# Fitting an antibody to a DUF4326 protein

The surface covered by this antibody ran across helices, loops and short strands, mixing hydrophobic side chains with polar and charged ones. It belonged to a DUF4326 domain-containing protein from a Chthoniobacterales bacterium. Every structure and effect on binding here came from a computer model, so take them as plausible estimates rather than measurements.

The target: MAKPKRIKRSRARGWKLPENAIYVGRPSVWGNPYVAGSQLMNGETLSAEKAVELYEQHLRDNFSERDIGHCLRGKDLACWCELDEPCHADVLLRIANSPPR

The starting antibody Fv: VH: DVQLQESGPSLVKPSQTLSLTCSVTGDSKRLRTWSWIRKFPGNRLEYMGYVLGSLFTDYNPSLKSRISITRDTSKNQYYLDLNSVTTEDTATYYCANYMRSYWGQGTLVTVSA VL: DIVLTQSPATLSVTPGNSVSLSCRASQSIMNFLHWYQQKSHESPRLLIKFGDLLESGIPSRFSGSGSGTDFTLSINSVETEDFGMYFCQQVTFRPSTFGGGTKLEIK

Predicted starting complex, target first:
Amino acid sequence: MAKPKRIKRSRARGWKLPENAIYVGRPSVWGNPYVAGSQLMNGETLSAEKAVELYEQHLRDNFSERDIGHCLRGKDLACWCELDEPCHADVLLRIANSPPR
Amino acid sequence: DVQLQESGPSLVKPSQTLSLTCSVTGDSKRLRTWSWIRKFPGNRLEYMGYVLGSLFTDYNPSLKSRISITRDTSKNQYYLDLNSVTTEDTATYYCANYMRSYWGQGTLVTVSA
Amino acid sequence: DIVLTQSPATLSVTPGNSVSLSCRASQSIMNFLHWYQQKSHESPRLLIKFGDLLESGIPSRFSGSGSGTDFTLSINSVETEDFGMYFCQQVTFRPSTFGGGTKLEIK
């Protein structure tokens, strides 16, 4: 069995989400509500790195590790982010595939 | 224990704005994502949308031109405004957290001349 | 929008017997489906998350199964407190949608 990984979703004709993959972008319940590029109240632009950091807190606020593992453990996670960019799917991969505490 | 309480008018006239408040108590985790759901006569439920803190919203597209969900962090309250109501907006309105493990008791709003 | 079709619309059962409630989606929603109970004059109560994950504090006589398009809520040995409405909700596609409900009533 291959290690679960992040997949970039494609717009190419005929592309399909692999059967063992789950789409975790907006508007699914796993989507990151913190949109990179948004303007914060202090005038700063929300970086992709900060958006992912805030996403981790969002998950801790709203889900248990059991919920995340139950839904996502062992699955590849798909979103629109480039594979070399910070992405909330990396947080999900880490948490879903961590050993139970 | 987290508790949610809806408040606002029970009767609103057509073309007016329906405005409701959800007051949150007992939230030691200081949850940031709060939503509104409504139940029409005949038991049809509709997800209306959520607000995240005071930064972001996500609205049901069918309501996007009419709906506003906002939050006042100092009062630990969040609000629903629904503009230009018609009799079709008569429903019981519920506030809930993101995962809907906590719900308010619901408040019936009737839209009638 | 994703249509969730719940069946039957009404289910009459004698307490002590077991029942199954169906929720069918108009297209695959993976396992991102929740089940709620709503008794008269009460708020909805979350029972099952993500197809089959029992919410904390919910009695173990409730269980969920299914994925893709067909989902089932099962109640083993129905108790009198279980009568009321049951709704499913999908959270896969925007907008999130609910089924039309199944009324569970005493036979």

Binder residues carry the prefix HC or LC, for heavy or light chain, and residues without a prefix are the target's. Numbering is sequential along each chain, with no antibody scheme applied. Each mutant was built on the best design so far.

## The edges of the site, from P27 to M41 and D61

We begin with HC R32E, HC L55E and LC T92E, which together were expected to hurt binding. HC L55 had rested against Y34 and M41, while HC R32 had grazed Y34 and D61, and LC T92 had grazed S28. The mutant could not be placed reliably on the target. Perhaps glutamate suited neither a greasy patch nor an acidic neighbour. The starting design stayed.

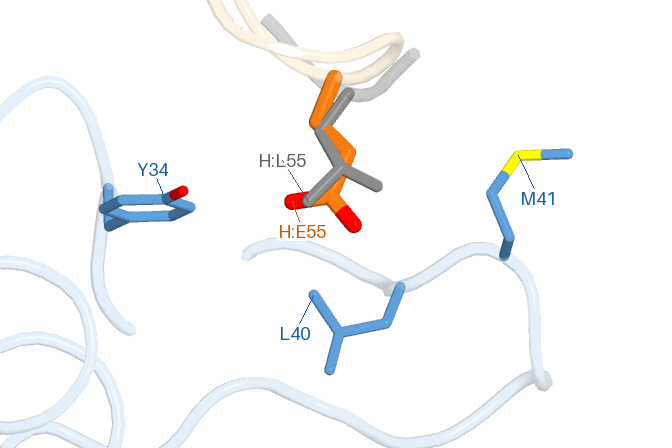
HC L55E near Y34, L40 and M41, with the old side chain in gray, the new one in orange and target residues in blue. The close-ups each come from a single predicted structure, whose polar contacts are dashed; the discussion ignores those that don't recur across predictions.

Next came HC L31G, HC S54E, LC V91P and LC F93L, a set expected to help. HC E54 settled against M41, LC L93 reached P27, and HC K29 gained a hydrogen bond to the backbone of R60. In exchange, the packing of HC L31 on D61 and LC V91 on V29 faded. Glycine may have let its loop bend more favourably, though no substitution was tested alone. All four were carried forward.

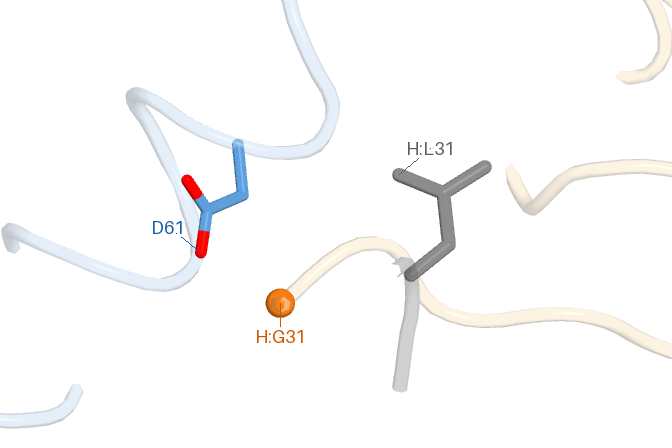
HC L31G beside the target's D61.

## The surface around W30 and N62

The mutant with HC L52Y, LC F32L, LC F50I and LC L93V was expected to hurt, and was dropped. LC F32 had covered V29 and W30, and LC F50 had covered W30, D67 and C71. HC L52 had leaned on P33 and Y34, and LC L93 on P27. No dependable pose emerged, so removing both rings beside W30 was only one possible cause.

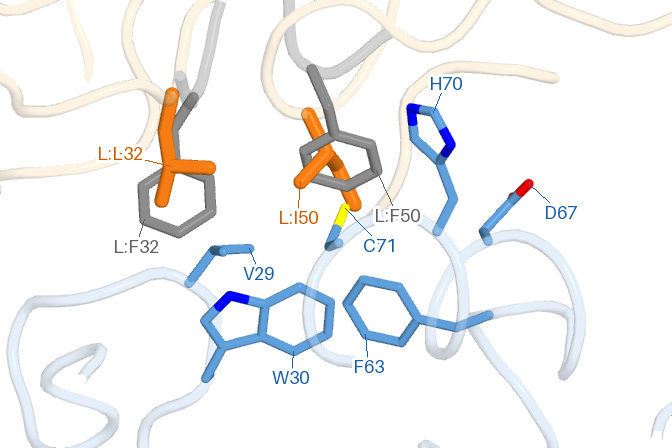
LC F50I and LC F32L among V29, W30, F63, D67, H70 and C71.

Pairing HC T33L with LC F32Y was expected to make little difference. HC L33 kept a backbone hydrogen bond to N62 but lacked the hydroxyl for threonine's side-chain bond. LC Y32 traded packing on V29 and W30 for a hydrogen bond to W30, and HC Y98 slipped off H58. Gains and losses may have cancelled, and neither substitution was kept.

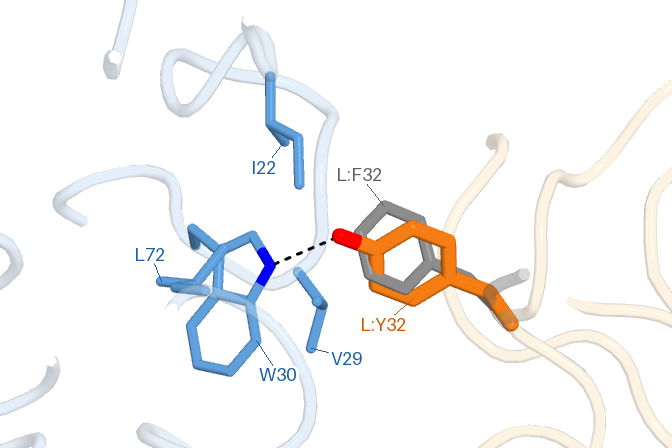
LC F32Y with I22, V29, W30 and L72.

With HC R32L and LC F32V, predicted binding was again about level. HC L32 lay against D61 and N62 instead of bonding to the D61 backbone, and the small LC V32 lost V29 and W30. Elsewhere, HC K29 and HC Y98 gave up contacts, while HC L52 reached H58 and both HC N97 and HC R100 reached N62, perhaps in compensation. The best design so far stood.

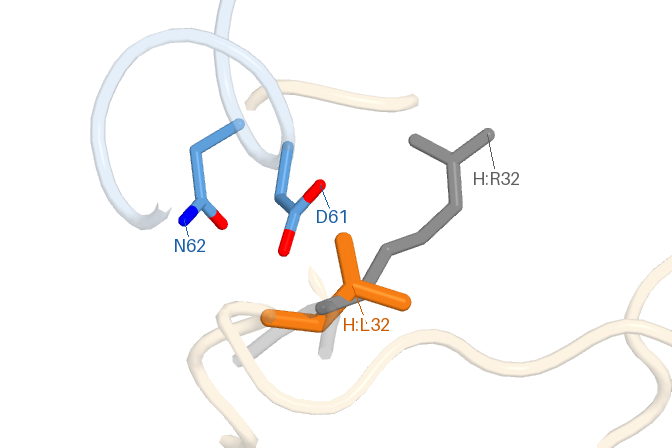
HC R32L beside D61 and N62.

## The helical face around F63 and the loop at V29

HC R32G, HC F56G, HC M99L and LC L53I were together expected to hurt badly, and were discarded. The old residues had spanned the site: HC R32 bonded to the D61 backbone, HC F56 met P33, HC M99 met F63, and LC L53 lay along R66, D67 and H70. The new pose was uncertain, but two glycines could have removed useful surface and loosened the loops.

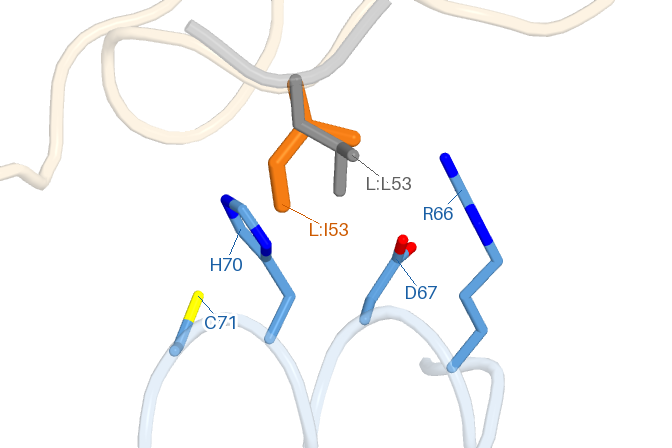
LC L53I near R66, D67, H70 and C71.

Another mutant combined HC G31K, HC R32K, HC M99Y and LC S56T, and it was expected to hurt. HC Y99 added V29 and N62 to methionine's contact with F63, and LC T56 skimmed R66 as serine had. But both lysines merely brushed D61, and hydrogen bonds from HC positions 29, 32 and 33 to R60, D61 and N62 vanished. Those losses may have outweighed the extra packing, and the set was left behind.

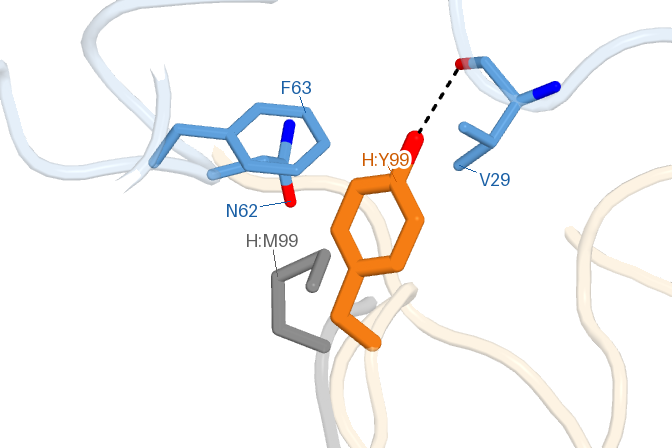
HC M99Y with V29, N62 and F63.

HC F56G, LC E55Q and LC T92Y were expected to be roughly neutral as a group. LC Y92 lay against S28 and bonded to the backbones of Y23 and V29, where threonine had only skimmed the loop, and other LC residues gained contacts too. Against that, HC G56 lost P33, LC Q55 lost a faint touch on R66, and LC L53 came off D67. This apparently even trade was not adopted.

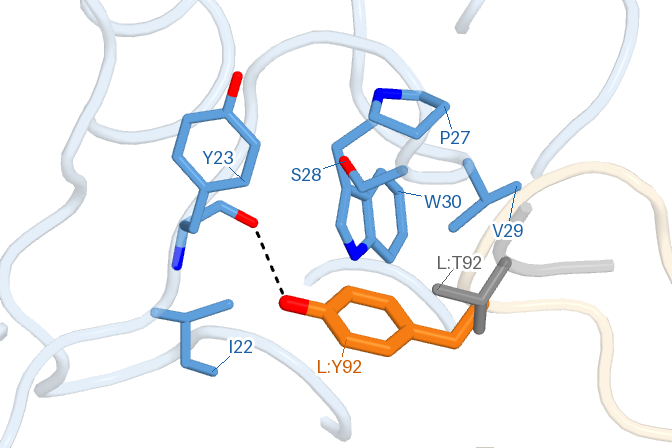
LC T92Y beside I22, Y23, P27, S28, V29 and W30.

Then came HC K29W, HC M99Y and LC E55W, expected to hurt a great deal. HC K29 had bonded to the R60 backbone, HC M99 had rested on F63, and LC E55 had just reached R66. Three large aromatics may have been too much to accommodate, but there was no trustworthy pose to show it. None was retained.

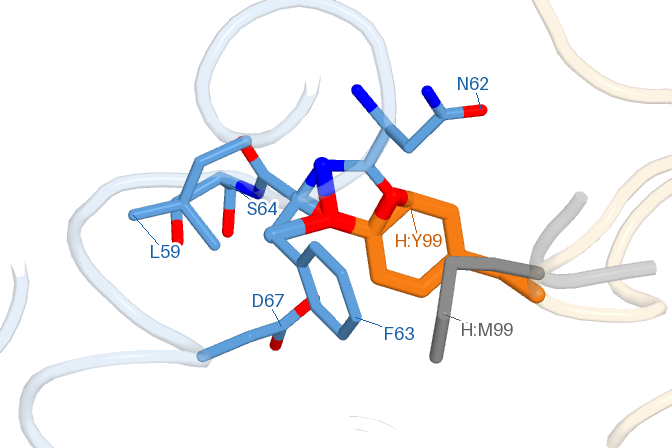
HC M99Y among L59, N62, F63, S64 and D67.

For HC T33P, HC Y98F and LC S56H, the expected harm was also large. HC T33 had held N62 through both backbone and side chain, HC Y98 had touched H58, N62 and F63, and LC S56 had grazed R66. Proline has neither a backbone NH nor a hydroxyl, so it may have disrupted the bonds to N62. The pose was too uncertain to confirm this, and the mutant was dropped.

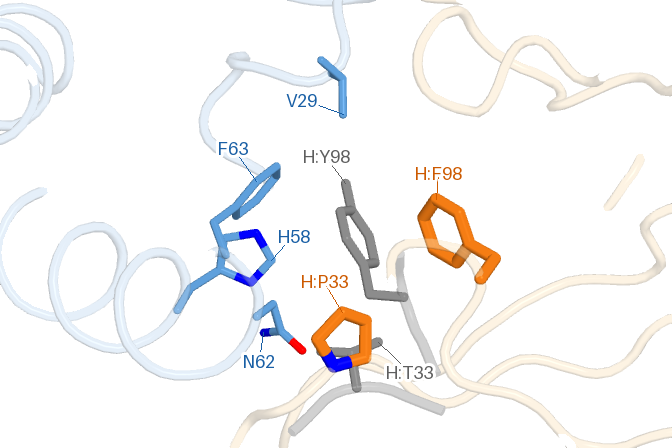
HC Y98F and HC T33P near V29, H58, N62 and F63, with the mutant laid onto the earlier design's pose.

The pair HC M99F and LC F32Y was expected to help greatly, and became the best design so far. HC F99 spread across V29, N62 and F63, where methionine had met only F63. LC Y32 hydrogen-bonded to W30 while pressing against both W30 and C71. The backbone of HC G31 now bonded to H58, D61 and N62, although HC K29 released R60 and HC Y98 released H58 and N62.

Broad rings plausibly suited this largely hydrophobic patch. Recall that LC F32Y had changed little alongside HC T33L. That suggested a role for HC F99 or for the pairing, without isolating either.

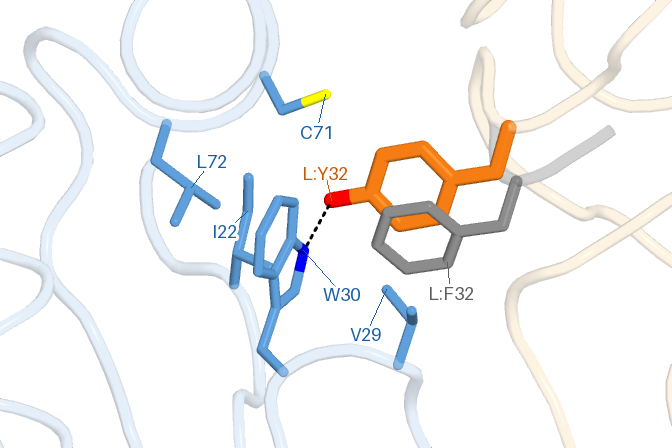
LC F32Y with I22, V29, W30, C71 and L72.

## The helix from R66 to C71

On this new background, LC M30R, LC N31I and LC D52S were expected to help. Where methionine had only brushed I22, LC R30 lay against it and bonded to the C71 backbone, a natural use of arginine's long stem and polar tip. LC I31 replaced a faint touch on H70 with packing on C71. These gains apparently outweighed the loss of the LC D52 bond to H70, the HC N97 bond to N62 and the LC L93 contact with P27. All three were carried forward.

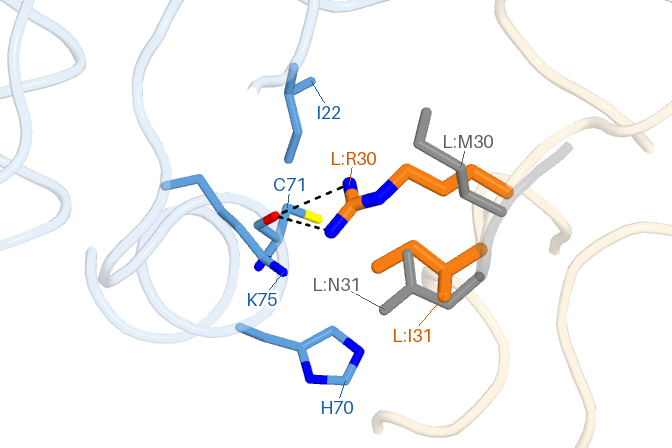
LC M30R and LC N31I near I22, H70, C71 and K75.

A mutant carrying HC R32Y, HC L55F, LC R30E and LC L53R was expected to hurt severely. LC R53 formed a salt bridge with D67, but LC E30 lost both I22 and C71; glutamate cannot donate a hydrogen bond as arginine does. HC Y32 touched D61 without the old bond, and HC F55 kept L40 but lost M41. The new salt bridge evidently could not rescue the set, which was discarded.

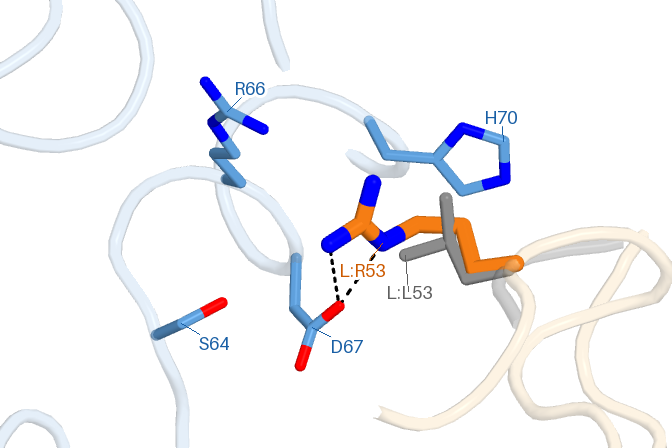
LC L53R beside S64, R66, D67 and H70.

HC R30T, HC R32Q, HC T33L and LC L53I were jointly expected to hurt. HC T30 remained as peripheral as the arginine it replaced, and HC L33 gained packing on H58. However, HC Q32 lost the bond to the D61 backbone, and LC I53 kept D67 and H70 but lost R66, perhaps because isoleucine branches closer to the backbone. The best design so far remained.

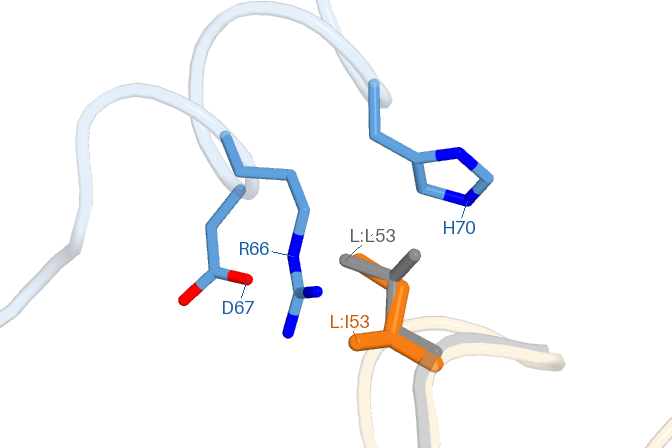
LC L53I with R66, D67 and H70.

## The flanks at D61, V29 and L40

Taken together, HC G31S and HC L55F were expected to hurt sharply, and were not kept. HC S31 lost glycine's backbone bonds to H58, D61 and N62, and HC F55 lost leucine's hold on L40 and M41. Even the unchanged HC F56 left Y34, S38 and L46. Serine may have disfavoured a backbone shape open to glycine, or the larger ring may have displaced this side of the antibody.

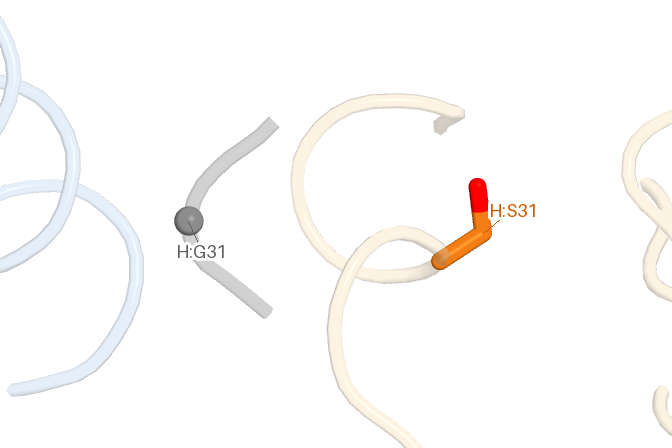
HC G31S, with the old binder laid onto the new pose and no target residue close enough to draw.

With HC K29H and LC T92M, binding was expected to suffer heavily. HC H29 barely reached D61, where lysine had packed. LC M92 lost threonine's snug fit and hydrogen bond at V29, possibly for want of a hydroxyl. HC G31 also lost its bonds to H58 and D61, and HC L55 came off L40. Both substitutions were dropped.

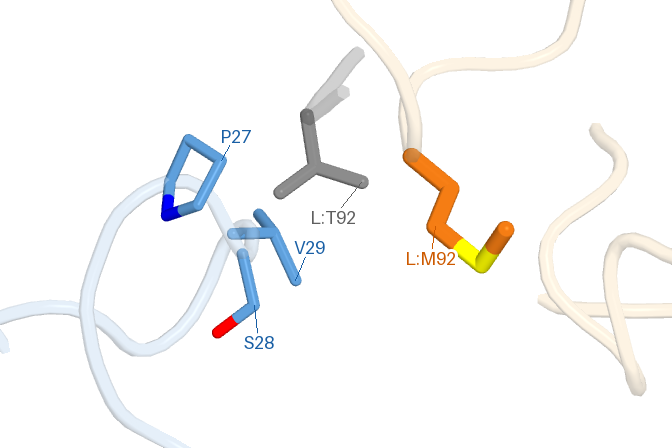
LC T92M beside P27, S28 and V29.

The combination of HC Y50G, HC L55F and LC I31L was expected to hurt greatly, and was set aside. HC G50 lost a light touch on P33, HC F55 exchanged M41 for Y34, and LC L31 added H70 to C71. Nearby, HC L52 lost Y34 and HC F56 lost L46, while HC T33 gained a bond to N62. These modest shifts did not fully explain so large an effect.

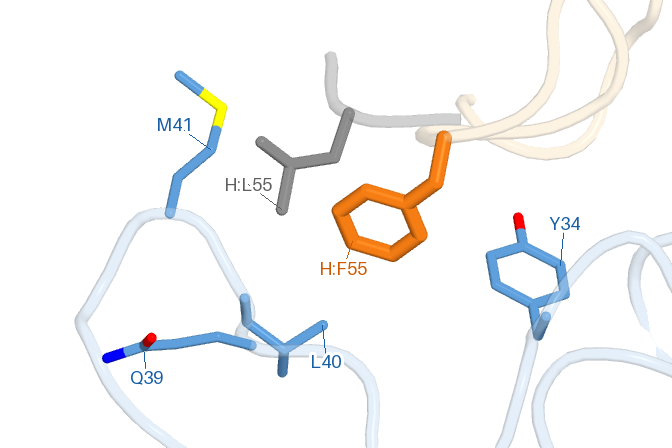
HC L55F near Y34, Q39, L40 and M41.

## The whole interface

The best design overall carried HC L31G, HC S54E and HC M99F, together with LC M30R, LC N31I, LC F32Y, LC D52S, LC V91P and LC F93L. It was expected to bind far better than the start, and its interface was modelled with confidence.

Its sequence: VH: DVQLQESGPSLVKPSQTLSLTCSVTGDSKRGRTWSWIRKFPGNRLEYMGYVLGELFTDYNPSLKSRISITRDTSKNQYYLDLNSVTTEDTATYYCANYFRSYWGQGTLVTVSA VL: DIVLTQSPATLSVTPGNSVSLSCRASQSIRIYLHWYQQKSHESPRLLIKFGSLLESGIPSRFSGSGSGTDFTLSINSVETEDFGMYFCQQPTLRPSTFGGGTKLEIK

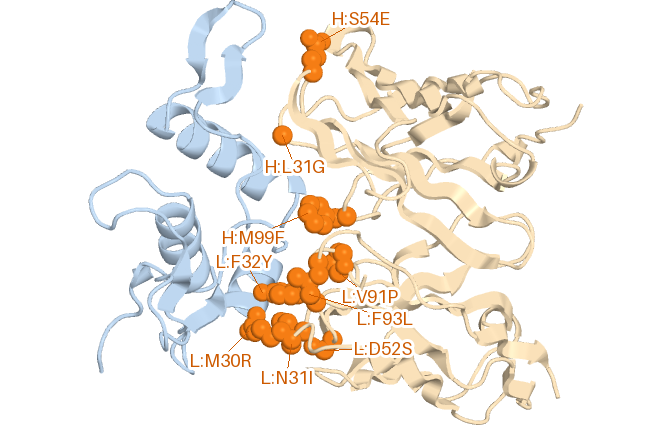
The final complex, with the target in pale blue, the binder in pale orange and side chains that differ from the start as orange spheres.

So what did this target want? At the centre, the predictions favoured aromatic rings over V29, W30, F63 and C71, supplied by HC F99, LC Y32 and LC F50. Beside them, they favoured a long hydrogen-bond donor at LC 30 and a hydrophobic side chain at LC 31. LC L53 lay along the helix, with LC K49 pairing with D67.

On the flanks, they favoured hydrogen bonds involving backbone atoms: tiny HC G31 against H58, D61 and N62, HC R32 against D61, and LC T92 against V29. Leucines at HC 52 and HC 55 covered P33, Y34, L40 and M41, with HC F56 alongside.

The predictions argued against replacing HC G31, putting proline at HC 33 or methionine at LC 92, reversing the charge at LC 30, or removing both LC rings near W30. Every mutant with phenylalanine at HC 55 also fared far worse. Because substitutions always came in groups, these warnings were inferences, but the favoured designs broadened the hydrophobic packing at the centre while holding the edges with hydrogen bonds.